Client: The target is the hydrogenase maturation factor HypA from an unclassified Spirochaetota, possibly just one domain of it. The site is an exposed strand edge and the helix beside it.

Target sequence: MHEYPAVEQIVKIALRTAGEHHAKRVIAVNIAIGELTGFAEESLQFYFDIMKKETTLTDTVLNIRYITPQLKCSKCGHIFERAGRSFDCPECGGKSAPTTHGTEFFIENIEIETEE

Starting minibinder, 71 residues: QQYQLNEAGANREYYIARFIRIDKKQKAKPVGWTLRIYDGKKVLYHSVAKTKKEIEKDAKIQLKKYGFKVQ

Computed backbone of the complex, before any changes:
């Protein structure tokens, strides 16, 4: 998995947002990442720490929230999080398949200081 | 107003910040103000309010709860 391009996108959006809102500095960037992306938090933090230097992000904390994958039952349509390795529907026992839930990667919000 | 720790909870800090949501079109929308109180890397309290006055009112209550005093 290539965390570098993902973090580069985070930094680009955060810097654009800081500029658009005349931020003195960015305090926090809060992102959501699906567990199915396979991104390692330590790698994301490592690249973020490198890319933020000498920018308005220099003191920014990157906070990561993970999105747990979901299955959808082909028989009854129930959506659930897998417990263990089973794809069996907890409602009806039918076969289930993964949804796209848990493949996400996006910035939820940014916290900025706007004093001159 | 400035708040400082009363006690030897030396790692506790706080901030009040502009809270900006990023929508699915990557458009930034300022939606309010946030208060965070933390101890090192650990967040002890977090809230969001629509106006600066509201978040400052919450801060007056919560900062005293977490050991800060207005100087």

How do they meet?

Consultant: Binder residues R18, I20 and I22 pair through their backbones with target I112, I110 and E108. Binder I20, Q26, A28 and P30 lean on the helix, while Y15, A17, F19, T34 and R36 surround target E111. Every structure and outcome here is a computed prediction, not a measurement.

Client: Is the L5->P/T34->S mutant predicted to bind more strongly or more weakly?

Consultant: Much more strongly, and it becomes the baseline. S34 keeps threonine's contact with target E111 and adds a hydrogen bond, while binder Y15 loses its own. The smaller serine may aim its hydroxyl at the carboxylate more easily. Position 5 makes no steady contact, but its contribution cannot be separated.

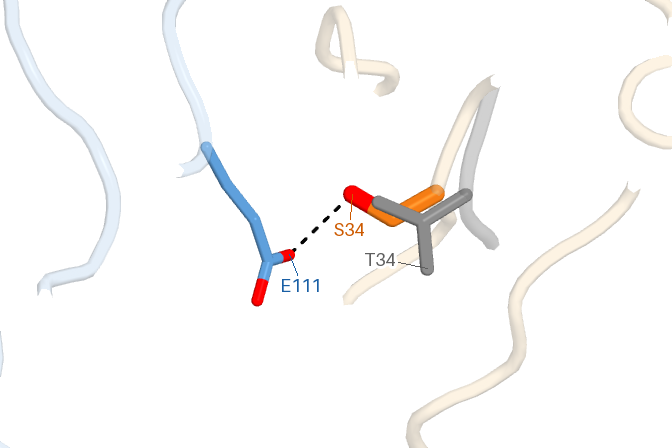
T34->S beside target E111, with the old side chain gray, the new one orange and target residues blue. The close-ups each come from a single predicted structure, whose polar contacts are dashed; only those that persist from model to model count as bonds in the text.

Client: By your estimate, does R18->L/R21->M strengthen, weaken or preserve binding?

Consultant: Preserves it, by this estimate, so the baseline stays. L18 adds packing against target I112 and T114 and keeps the backbone bond, which needs no particular side chain. Position 21 only grazes the target either way.

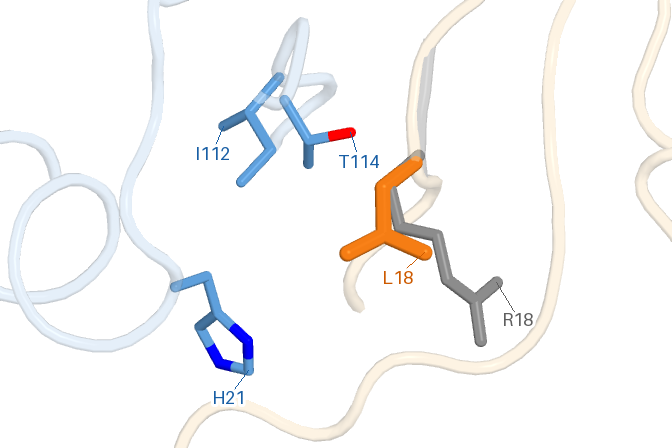
R18->L near target H21, I112 and T114.

Client: Would Y15->F/R21->P/Y38->R be a step backward?

Consultant: More like standing still, as predicted, and the edits are dropped. R38 trades packing on target V61 for hydrogen bonds to the backbone of I27 and D59. F15 loses target R25 and several helix contacts go, so gains and losses may cancel.

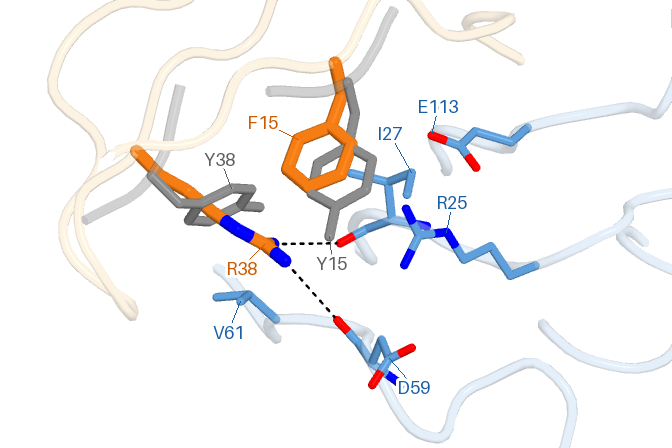
Y38->R and Y15->F near target R25, I27, D59 and V61.

Client: Does I20->Q/Y38->P bind more strongly than the baseline?

Consultant: No, predicted binding weakens sharply. Polar Q20 keeps the backbone bond but loses isoleucine's packing against target T17 and H21. P38 loses target V61 and, lacking an amide hydrogen, may also disturb its own strand.

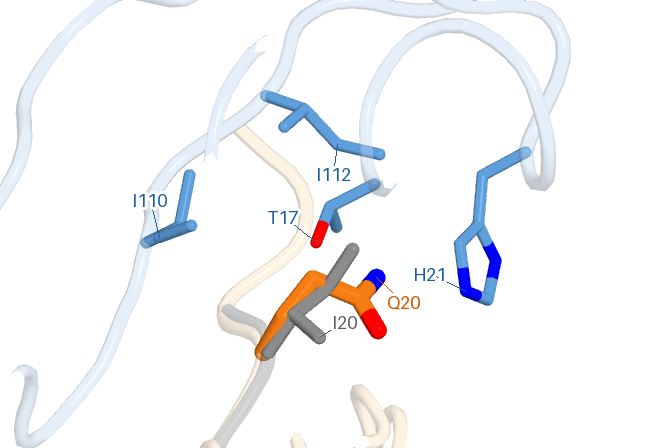
I20->Q among target T17, H21, I110 and I112.

Client: Stronger or weaker for Y15->V/W33->H/Y38->L?

Consultant: Stronger in the prediction, making this the baseline. V15, a good strand former, touches target I27 and E113 where tyrosine touched R25 and I27. L38 loses target V61, and position 33 stays off the interface. The contacts don't clearly explain the gain.

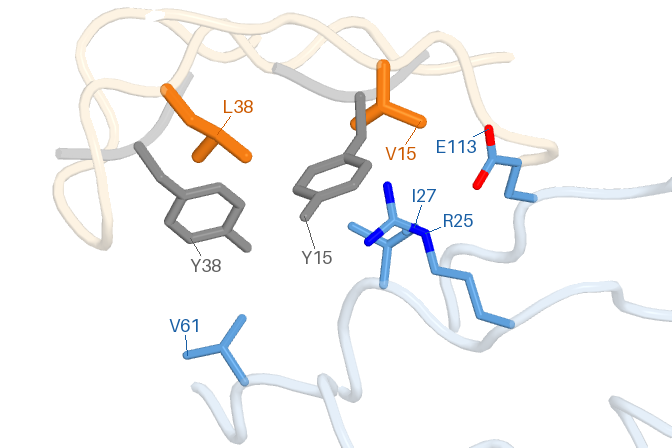
Y15->V and Y38->L near target R25, I27, V61 and E113.

Client: What is your estimate for R12->Y/F19->Q?

Consultant: It weakens binding, by this estimate. The F19 ring rests on target N109 and E111, which glutamine merely brushes, and binder H46 loses a hydrogen bond to E111. Position 12 has no steady contact, so the missing ring is the likelier cause.

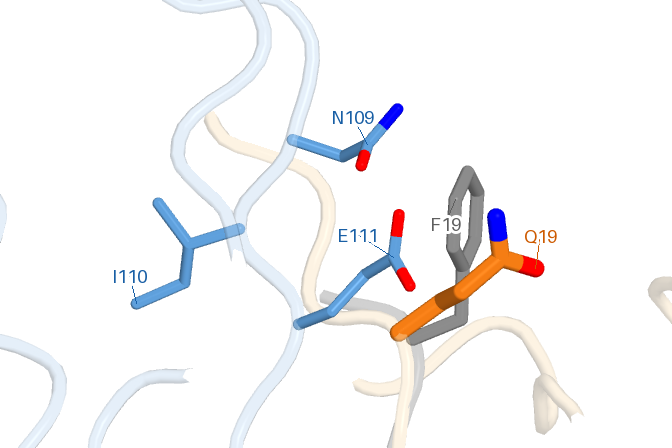
F19->Q beside target N109, I110 and E111.

Client: Would A17->V/F19->R/P30->Q set the binder back?

Consultant: Yes, modelled binding worsens greatly. V17 reaches more of the target and R19 forms a salt bridge with target E111, but the ring's packing on target N109 and proline's on H21 disappear. A charge pair apparently cannot cover those losses.

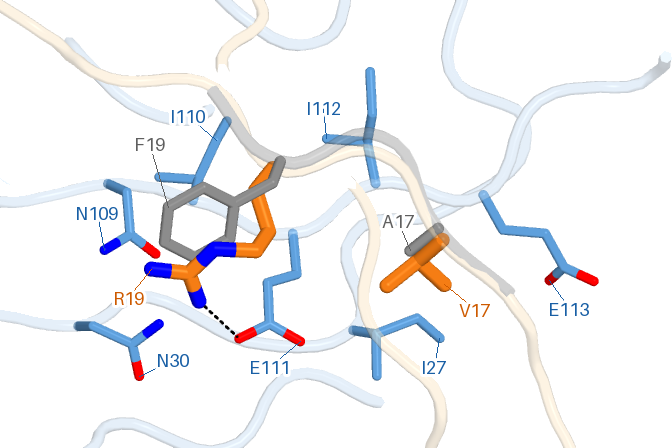
A17->V and F19->R near target I27, N109, E111 and E113.

Client: Does I22->V/P30->G improve on the baseline?

Consultant: No, computed binding is far weaker and the pose changes. V22 pairs with target T114 and E116 instead of E108, and G30 leaves target H21. Trimming both side chains may remove packing that keeps the strands aligned.

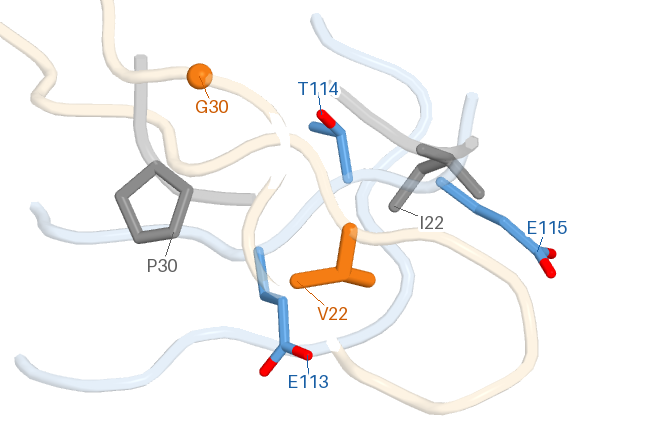
I22->V and P30->G with target E113, T114 and E115, the old binder laid onto the new pose.

Client: Which word fits V15->M/A17->L/S34->Y, stronger or weaker?

Consultant: Weaker, by a wide predicted margin. No reliable placement emerges, so the new contacts are unknown. Replacing the small serine bonded to target E111 with tyrosine could cause crowding, but no edit is isolated.

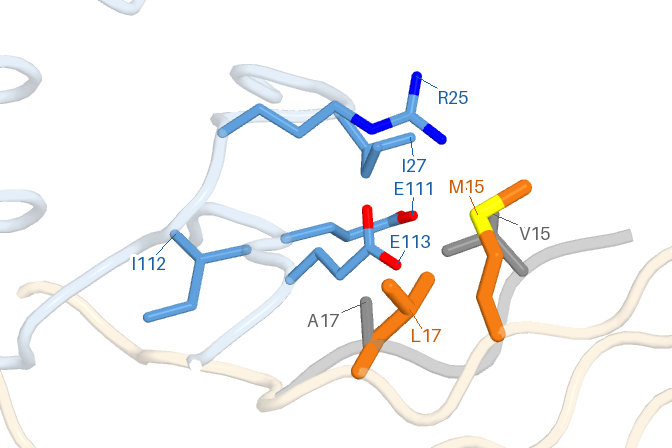
A17->L and V15->M with target I27, E111, I112 and E113.

Client: Do you expect I20->W/I22->Y/R36->K to strengthen, weaken or preserve binding?

Consultant: Weaken it, by this estimate. Both aromatics keep their backbone bonds, and Y22 hydrogen-bonds to target T17. However, binder A28 and P30 leave the helix, perhaps displaced by the bulk, and K36 lacks arginine's salt bridge to target E111.

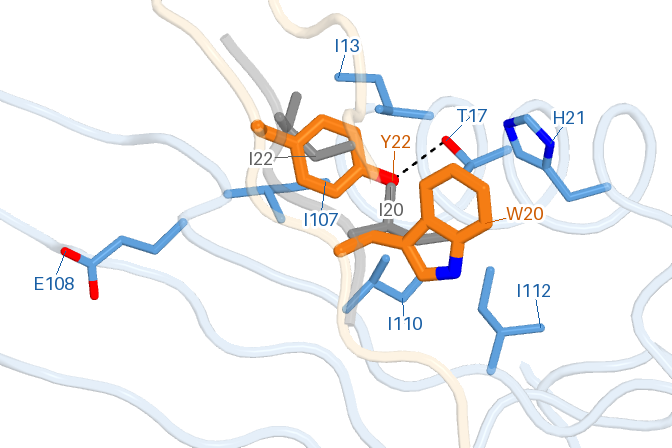
I22->Y and I20->W among target I13, T17, H21 and I110.

Client: Is A17->M/R18->M/R21->H a step backward?

Consultant: Yes, a large one in the prediction. Binder A17 and R18 hold target I112 in the baseline, but this mutant has no dependable pose, so contacts cannot explain the drop.

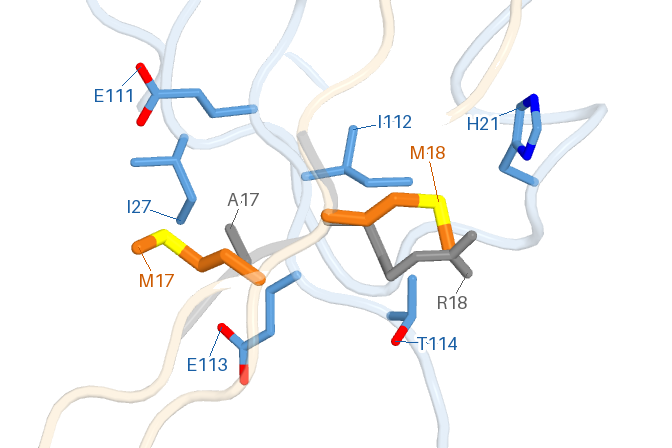
R18->M and A17->M with target H21, I27, E111 and I112.

Client: Does V15->L/A17->L/L38->Y bring stronger binding than the baseline?

Consultant: Yes, stronger binding is predicted, and all three carry forward. L17 keeps alanine's contacts with target E111 and I112 and extends to I27 and E113, plausibly burying more nonpolar surface. L15 keeps target I27 but loses E113, and Y38 skims I27. Leucine 17 alone therefore seems unlikely to explain the V15->M/A17->L/S34->Y result.

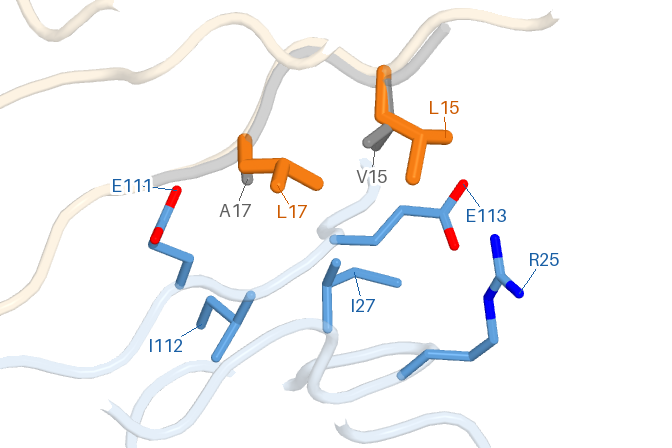
A17->L and V15->L near target I27, E111, I112 and E113.

Client: Stronger or weaker with L17->Y/Q26->N/K52->R?

Consultant: Far weaker, as modelled. Y17 hydrogen-bonds to target E111 but loses I112, and the shorter N26 gives up target Q9, I13 and R16. A new salt bridge from R52 to target E116 does not compensate.

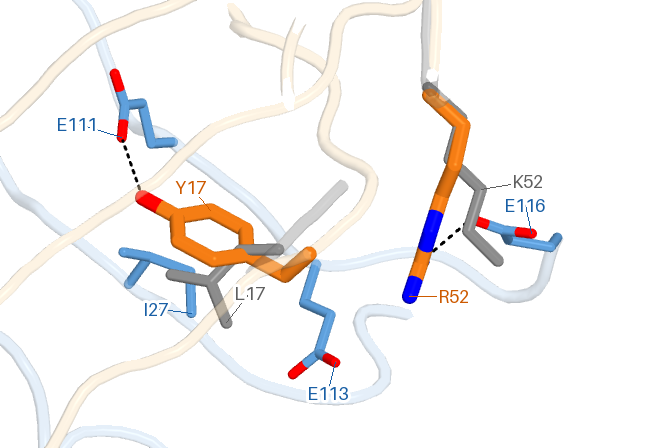
L17->Y and K52->R with target I27, E111, E113 and E116, the old binder laid onto the new pose.

Client: Your best estimate for L17->S/Q26->D/P30->L?

Consultant: Expected binding falls steeply. S17 hardly reaches the patch leucine covers, D26 keeps target I13 and R16 but loses the bond to Q9, and L30 only grazes target H21. Each may contribute.

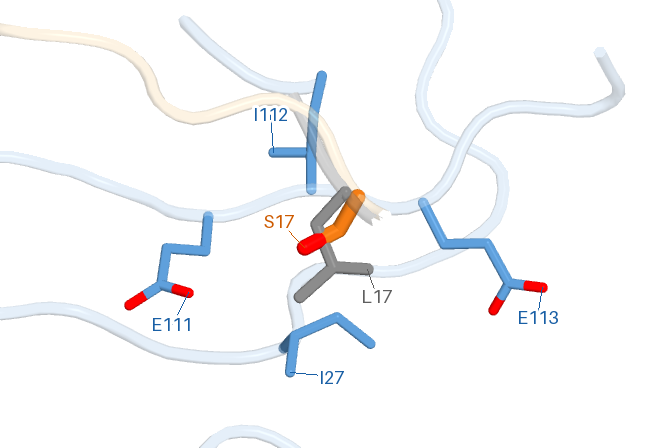
L17->S beside target I27, E111, I112 and E113.

Client: Would R18->H/I20->H/K52->R lose ground?

Consultant: Yes, predicted binding is much worse. The strand slips: H20 pairs with target I112 and T114 instead of I110 and leaves the helix, while H18 picks up I110 and R52 bridges to target E111. This suggests isoleucine 20 helps set the alignment.

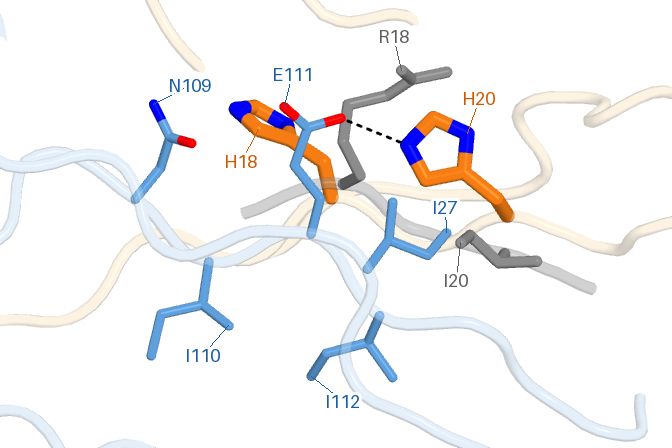
I20->H and R18->H with target I27, I110, E111 and I112, the old binder laid onto the new pose.

Client: Does I22->R/Q26->W/Y38->W beat the baseline?

Consultant: No, computed binding drops heavily, in a different pose. R22 loses the backbone pairing and the packing against target I13, I107 and I110, a greasy patch probably unsuited to a charge. W26 moves from the helix to target F106, and W38 has no lasting contact.

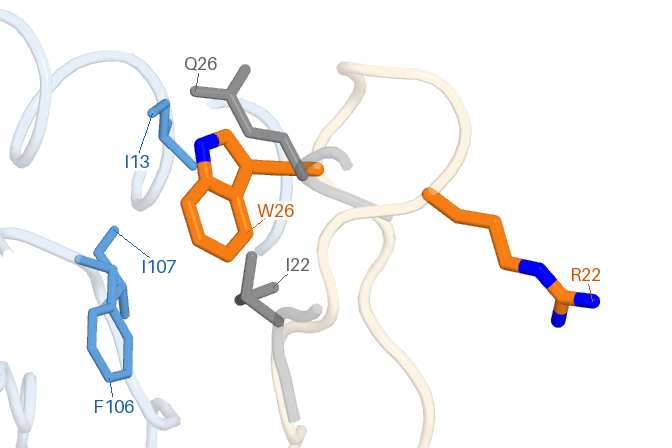
I22->R and Q26->W with target I13, F106 and I107, the old binder laid onto the new pose.

Client: Is the L17->S/R18->E mutant stronger or weaker?

Consultant: Much weaker, in the prediction. S17 hydrogen-bonds to target E111 but loses I27, I112 and E113, and E18 keeps only its backbone bond. Binder S34 loses its hydrogen bond, and A28 and P30 leave the helix. Both serine 17 mutants fare badly, pointing to lost leucine packing, though neither isolates it.

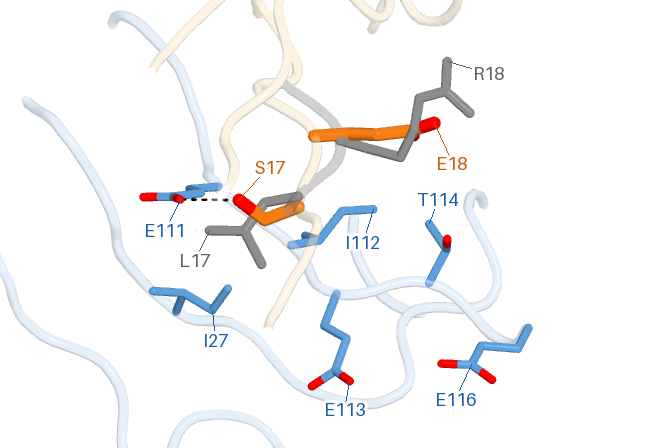
L17->S and R18->E near target I27, E111, I112 and E113.

Client: Which design is best overall?

Consultant: The one carrying L5->P/Y15->L/A17->L/W33->H/T34->S, with tyrosine restored at 38. It is predicted to bind far better than the start, with a confidently modelled interface.

Final sequence: QQYQPNEAGANREYLILRFIRIDKKQKAKPVGHSLRIYDGKKVLYHSVAKTKKEIEKDAKIQLKKYGFKVQ

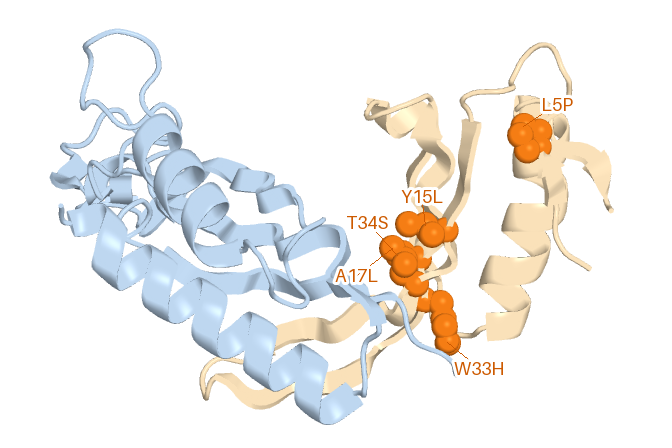
The final complex, with the target pale blue, the binder pale orange and side chains that differ from the start as orange spheres.

Client: What does this target want from a binder?

Consultant: The predictions favor a strand paired through binder positions 18, 20 and 22, with medium-sized hydrophobic side chains: isoleucines at 20 and 22 toward the helix, and leucines at 15 and 17 against target I27. Around target E111, they favor binder F19 for packing and S34, R36 and H46 as polar partners. Binder Q26, A28 and P30 complete the hold on the helix.

Because edits come in groups, single-position preferences are inferences. Still, the predictions disfavor mutants with polar or bulky aromatic residues at 17, 20 or 22, or without F19, Q26 or P30. New hydrogen bonds and salt bridges repeatedly fail to make up for that lost packing.